# Mutating a nanobody against a Sphingobacteriaceae receiver domain protein

The target was a response regulator receiver domain-containing protein from Sphingobacteriaceae.

Target sequence: MIKKILICDDDEGILDITGLLLESYGYQVTLEPDSSLLIPRIRSEKPDLLIIDIWMPILMGDEIVRILKKDEETAGIPVIMFSASRESKRIASEVGADDYIAKPFNIEDLTNKIRALE

Starting nanobody, numbered sequentially along the chain: EVQLVESGGGLVQPGGSLRLSCAASGFTFSNSNMSWVRQAPGKGLEWIGRISILGYPLYNPSLESLVTISRDNSKNTLYLQMNSLRAEDTATYYCARIGKSYKGPYDFEGYDVWGQGTTVTVSS

All structures and binding effects described here were computed rather than measured.

## N33G+Y106L

With N33G+Y106L built in, the nanobody was predicted to be a looser partner for the target. In CDR1, Asn33 had hydrogen-bonded to the backbone of target Pro57 and Ile58 and rested on Met60. In CDR3, Tyr106 had lain against target Arg86 and Glu87, hydrogen-bonding to the latter. Neither replacement could supply those side-chain bonds, a plausible cost, although the mutant's pose was uncertain. The starting design remained the incumbent.

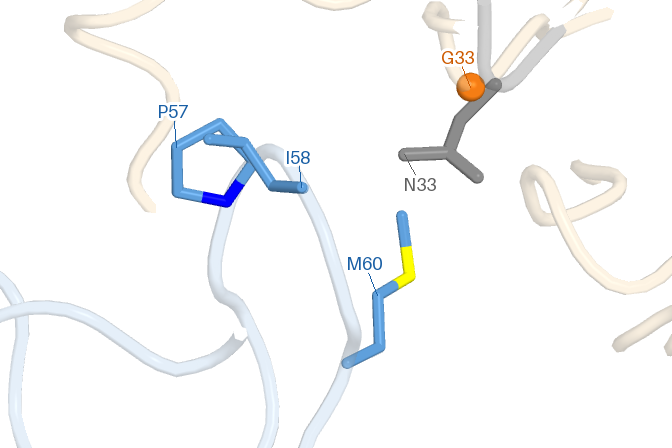
The N33G site, with the old side chain in gray, the new residue in orange and target Pro57, Ile58 and Met60 in blue. In every panel, a dashed line is a polar contact in that particular model; the discussion ignores those that don't recur across predictions.

## K100P+Y102V

With K100P+Y102V, the modelled binder held the target more firmly. In CDR3, Lys100 had only grazed target Asp10 and Pro57, whereas proline settled against Pro57. Val102 kept the tyrosine's contact with target Trp55 but gave up Met60.

Elsewhere, binder Arg50 reached target Trp55, Ile53 met target Ile58, and the Leu54 backbone bonded to target Glu63, while Asn33 lost its bond to target Pro57. Proline may have stiffened the loop in a useful shape, but neither mutation was tested alone. This mutant became the incumbent.

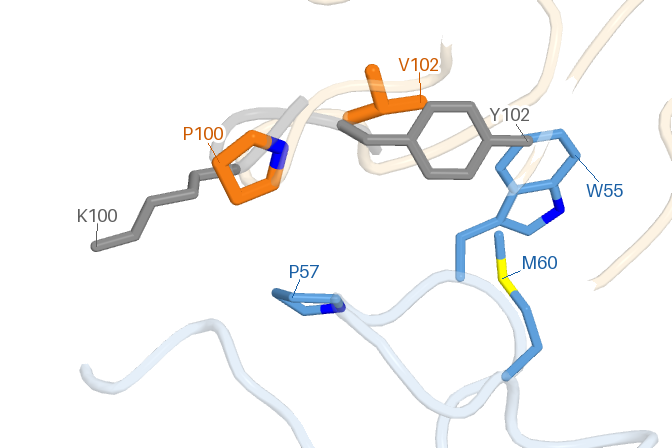
K100P+Y102V beside target Trp55, Pro57 and Met60.

## Y56F+G104D

Swapped into the incumbent, Y56F+G104D impaired predicted binding. In CDR2, Phe56 lay against target Glu63 and Arg66 as tyrosine had, and Asp104, like glycine, only brushed target Trp55. The binder's Tyr59 backbone gained a bond to target Arg90, but Leu58 parted from target Glu87 and Pro105 from target Ser85. Replacing a flexible glycine may have disturbed CDR3, though the contacts at the mutated sites offered no explanation.

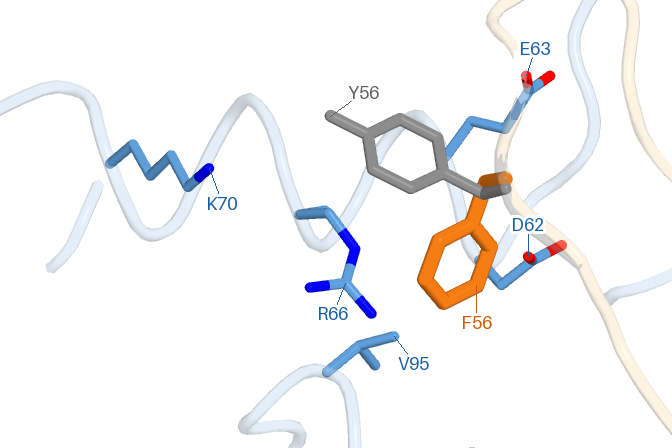
Y56F among target Asp62, Glu63, Arg66 and Lys70.

## N33K+V102M

The N33K+V102M mutant was computed to be a far weaker binder than the incumbent. It could not be placed reliably on the target. Binder Asn33 had bonded to the backbone of target Ile58 and touched Met60, while Val102 had leaned on target Trp55. Both replacements were longer and may have crowded this largely nonpolar target loop.

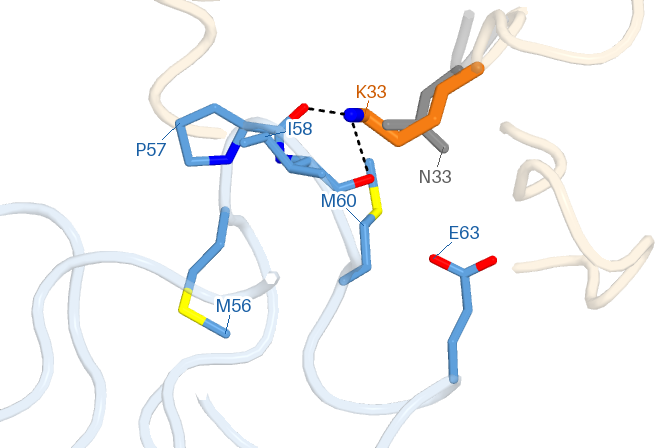
N33K beside target Pro57, Ile58 and Met60.

## Y56W+L58N

In the prediction, the Y56W+L58N mutant engaged the target less strongly than the incumbent did. Binder Leu58 had contacted target Trp55, Glu87 and Ile91, a mostly hydrophobic setting that probably suited asparagine poorly. Tryptophan also needed more room than Tyr56 beside target Glu63 and Arg66. No dependable pose emerged to support either reading.

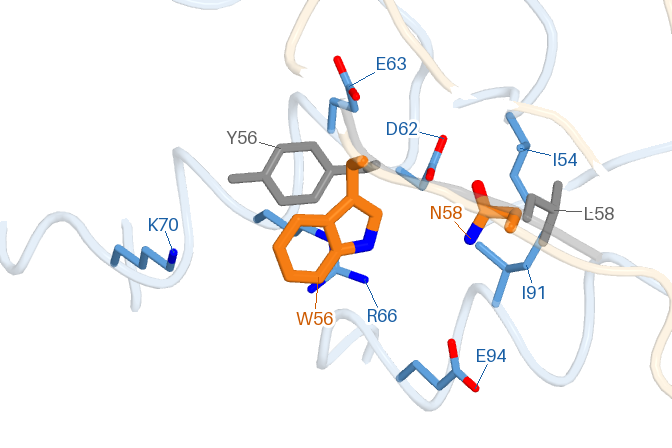
Y56W+L58N with target Glu63, Arg66, Ile91 and their neighbours.

## Y56M+Y59F

Engineering in Y56M+Y59F was predicted to leave the target with an essentially unchanged partner. Binder Met56 preserved the contacts with target Glu63 and Arg66 and added Asp62 and Ile91. Residue 59 of the binder skimmed target Glu87 with or without its hydroxyl. An aromatic ring thus seemed dispensable at position 56, but the added contacts brought no net gain and the incumbent stayed.

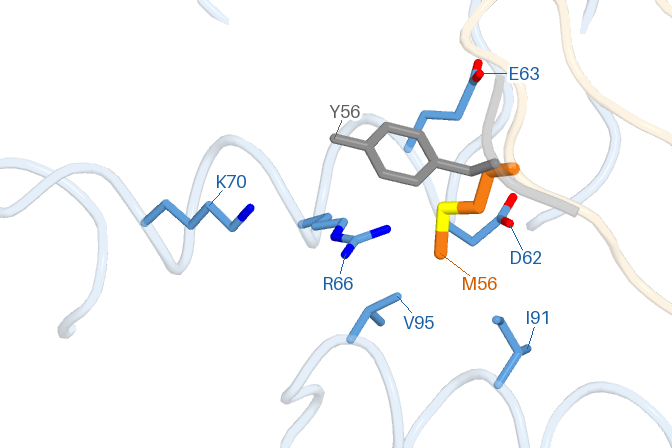
Y56M among target Asp62, Glu63, Arg66 and Ile91.

## S52N+Y59P

With S52N+Y59P, the binder was expected to hold the target far less firmly. In CDR2, Ser52 had sat against target Glu63 and hydrogen-bonded to it. Asparagine may have been too large for that space, and proline at binder position 59 may have distorted the backbone. The modelled complex was too uncertain to tell.

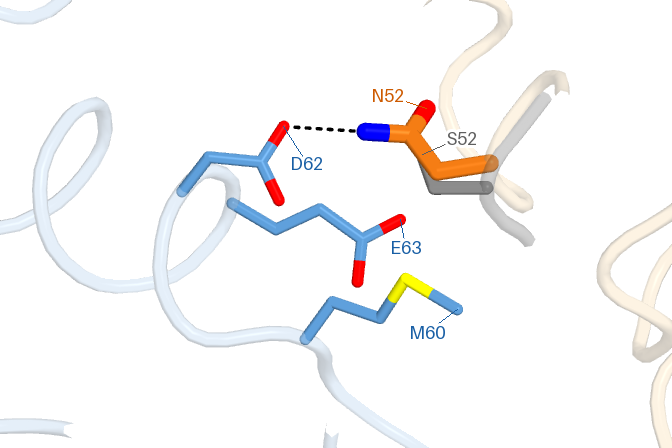
S52N beside target Met60, Asp62 and Glu63.

## S52H+P100W

Introduced into the incumbent, S52H+P100W severely impaired computed binding. Large aromatic groups replaced two compact binder residues, Ser52 against target Glu63 and Pro100 against target Pro57. Crowding at either site was a reasonable inference, although no trustworthy pose was found.

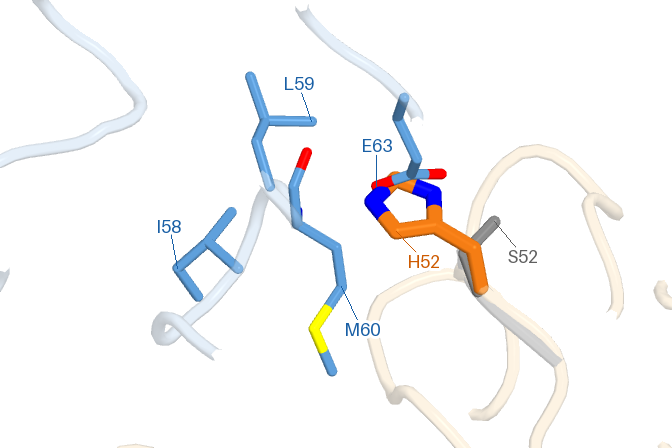
S52H, laid onto the incumbent's pose, near target Ile58, Leu59, Met60 and Glu63.

## R50L+L54R

The R50L+L54R mutant was a far weaker predicted binder than the incumbent. Its position on the target was unresolved. Binder Arg50 had formed a salt bridge with target Asp62 while lying against Trp55 and Met60, and leucine could not replace that charge pair. Binder Leu54 had met target Glu63, so arginine there might have seemed complementary, but any attraction it offered did not rescue the mutant.

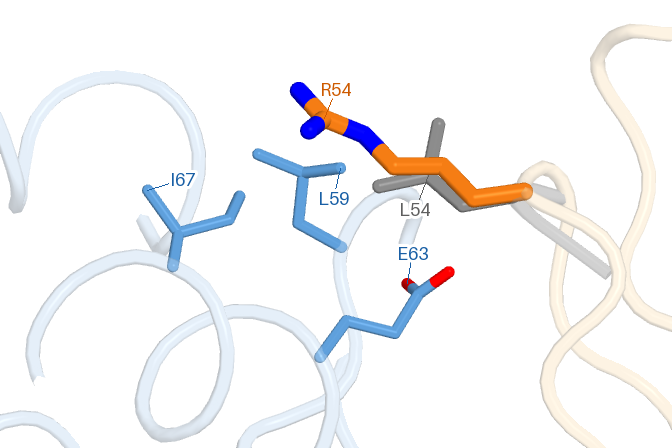
L54R, superimposed on the incumbent's pose, with target Leu59, Glu63 and Ile67.

## P100M+P105N

As modelled, the P100M+P105N mutant engaged the target far less strongly than the incumbent did. Binder Pro100 had rested on target Pro57, and Pro105 on target Trp55, Ser85 and Glu87. Removing both rings may have cost CDR3 rigidity as well as fit, but the new contacts could not be established.

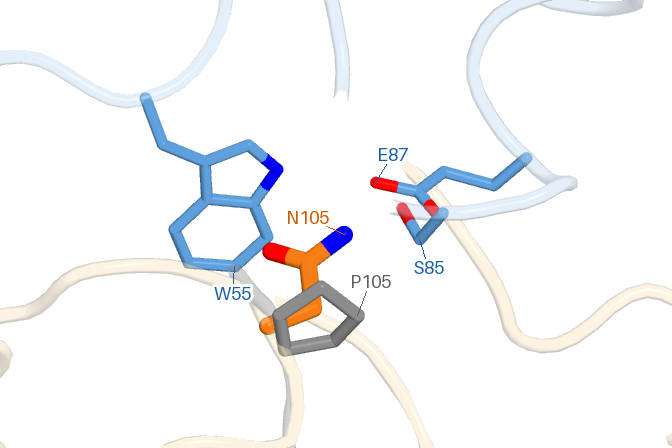
P105N, overlaid on the incumbent's pose, with target Trp55, Ser85 and Glu87.

## Y56E+G104D

Building in Y56E+G104D made the nanobody a much looser partner in the prediction. No clear binding geometry emerged. Binder Tyr56 had lain against target Glu63 and Arg66, and a glutamate there may have been repelled by Asp62 and Glu63 more than it was drawn to Arg66. G104D, near target Trp55, had also been present in the less impaired Y56F mutant, which pointed to glutamate as the added burden.

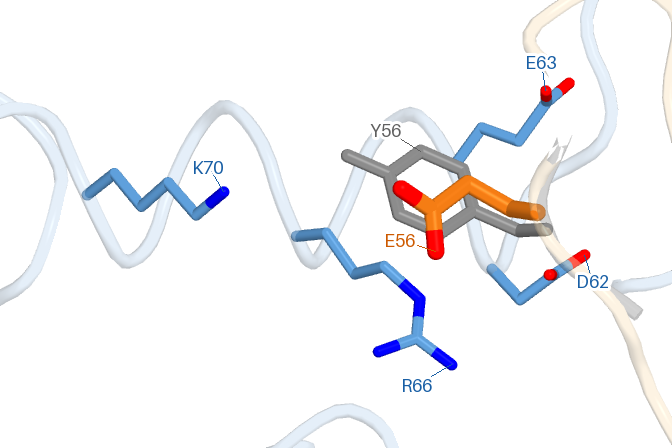
Y56E among target Asp62, Glu63, Arg66 and Lys70.

## L54A+Y56R

With L54A+Y56R, the binder's computed hold on the target was far less firm. Alanine removed most of the Leu54 side chain, which had rested on target Glu63. Arginine replaced the neutral Tyr56 beside target Arg66, inviting repulsion between like charges. Without a reliable pose, either remained a possible cause.

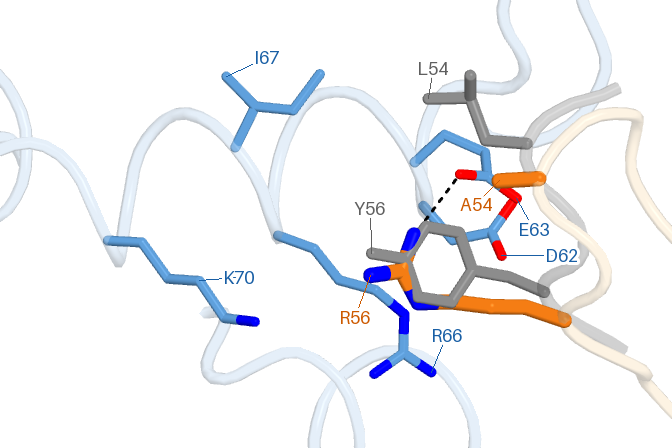
L54A+Y56R with target Glu63, Arg66, Ile67 and Lys70.

## I98A+K103G

Swapped into the incumbent, I98A+K103G sharply reduced predicted binding. In CDR3, Ile98 had touched target Trp55 and Lys103 had formed a salt bridge with target Asp10. The truncations presumably sacrificed a hydrophobic contact and a charge pair together, though the mutant's arrangement on the target was uncertain.

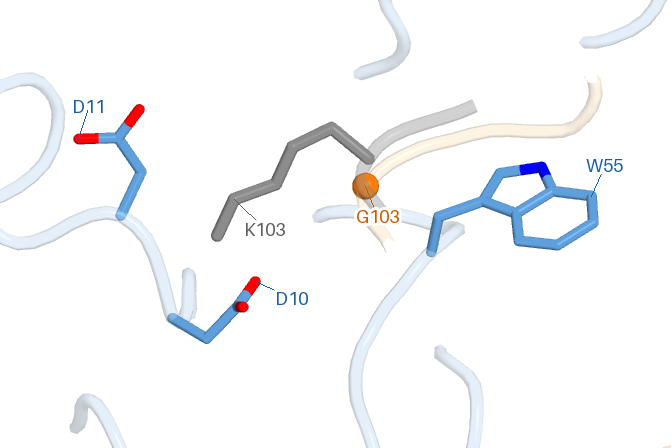
K103G near target Asp10, Asp11 and Trp55.

## P100A+P105S

The P100A+P105S mutant was predicted to be a weaker binder than the incumbent. Ala100 only grazed target Asp10 and Pro57, where proline had fitted against Pro57. Ser105 kept target Trp55 and hydrogen-bonded to Glu87, but lost the proline's packing with Ser85 and Glu87. Binder Asn33 also lost its bond to target Ile58, and binder Leu58 left target Trp55 and Glu87. The new hydrogen bond apparently did not repay these losses.

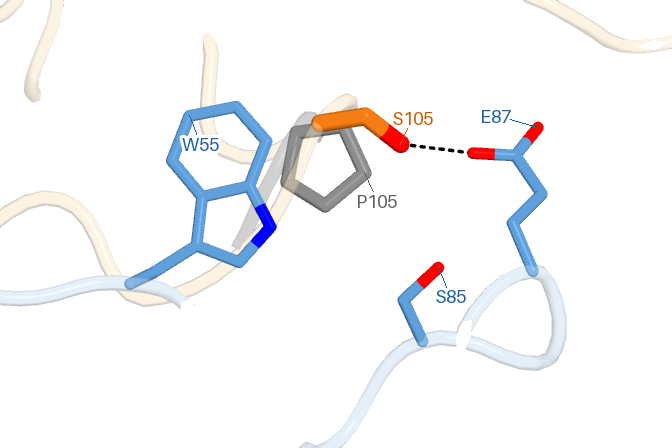
P105S beside target Trp55, Ser85 and Glu87.

## S52G+Y56F

The S52G+Y56F mutant was computed to engage the target far more strongly than the incumbent did. Gly52 gave up the serine's hydrogen bond and scarcely met target Glu63. In exchange, the backbones of binder Ile53, Gly55 and Phe56 joined that of Leu54 in bonding to this glutamate. Phe56 still lay against target Glu63 and Arg66, and Leu54 gained target Ile67, although Leu58 lost target Trp55 and Glu87.

Removing the serine side chain probably let CDR2 close around the carboxylate, much as backbone NH groups cradle anions in many proteins. Y56F had produced no such bonds when paired with G104D, which suggested a role for glycine without isolating it. This mutant became the incumbent.

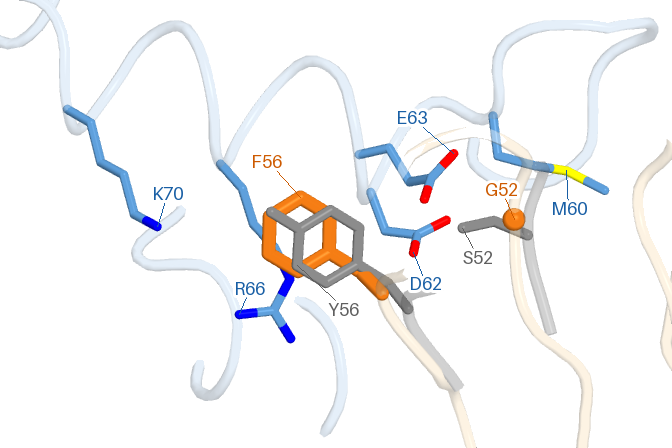
S52G+Y56F with target Met60, Asp62, Glu63 and Arg66.

## G52D+I98L

With G52D+I98L engineered in, the target was expected to find the nanobody a far looser partner. Aspartate put bulk and negative charge where binder Gly52 had left room for target Glu63, a likely conflict. Leucine may also have altered the fit of binder residue 98 against target Trp55. The pose was too doubtful to separate these effects.

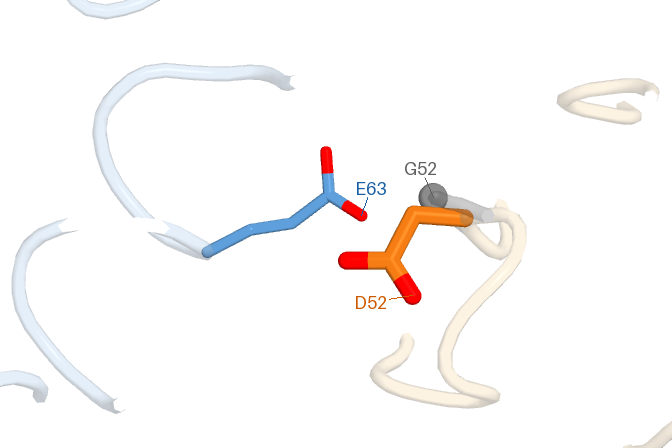
G52D beside target Glu63.

## N33G+L54I

With N33G+L54I, the modelled binder held the target far less firmly. Ile54 reproduced the leucine's contacts with target Leu59, Glu63 and Ile67, including the backbone bond to Glu63. Gly33 made no lasting contact, forfeiting the asparagine's bond to target Ile58 and its packing with Met60. Binder Leu58 also left target Asp62, and Pro100 left target Pro57. Loss of Asn33 seemed the likelier cause, though it was not tested alone, and the incumbent was retained.

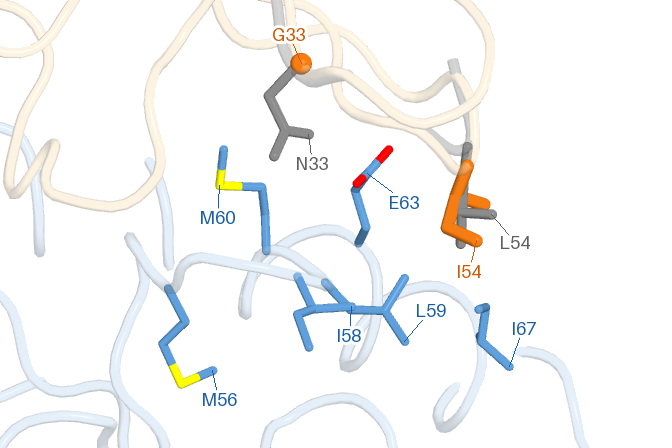
N33G+L54I with target Ile58, Leu59, Met60, Glu63 and Ile67.

## The resulting design and the target's preferences

The best design overall carried S52G+Y56F+K100P+Y102V. It was predicted to bind far better than the starting nanobody, and its interface was modelled with confidence.

Final sequence: EVQLVESGGGLVQPGGSLRLSCAASGFTFSNSNMSWVRQAPGKGLEWIGRIGILGFPLYNPSLESLVTISRDNSKNTLYLQMNSLRAEDTATYYCARIGPSVKGPYDFEGYDVWGQGTTVTVSS

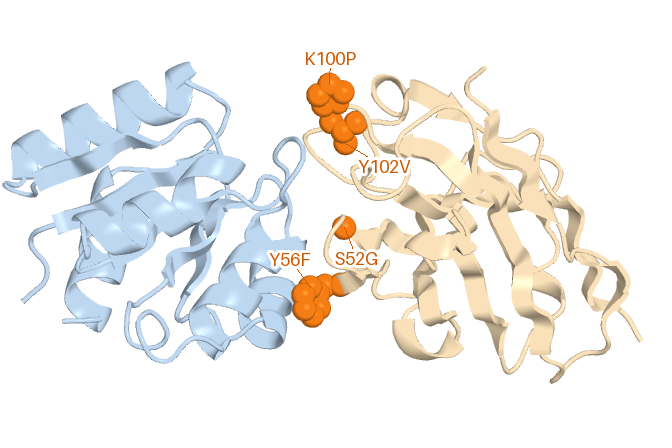
The whole final complex, with the target in pale blue, the binder in pale orange and the side chains that differ from the start as orange spheres.

Because mutations came in pairs, preferences at single positions were inferred. The predictions most clearly favored a CDR2 loop that offered target Glu63 backbone hydrogen bonds from binder residues 53 to 56, with glycine making room at 52. A neutral, largely nonpolar side chain suited position 56 beside target Arg66, and leucine suited 54 against target Leu59 and Ile67.

Along the target loop from Trp55 to Met60, the favored design packed binder Trp47, Ile53, Ile98, Pro100, Val102 and Pro105, with Asn33 bonding to the target backbone. Binder Leu58 covered target Ile91. Salt bridges joined binder Arg50 to target Asp62, Lys103 to target Asp10, and the unvaried Glu64 to target Arg90.

The predictions disfavored mutants that put anything larger than serine at binder position 52, placed either charge at 56, made 58 polar or introduced aspartate at 104. They likewise went against those that replaced Asn33, Ile98 or the CDR3 prolines, or removed the charge of Arg50 or Lys103.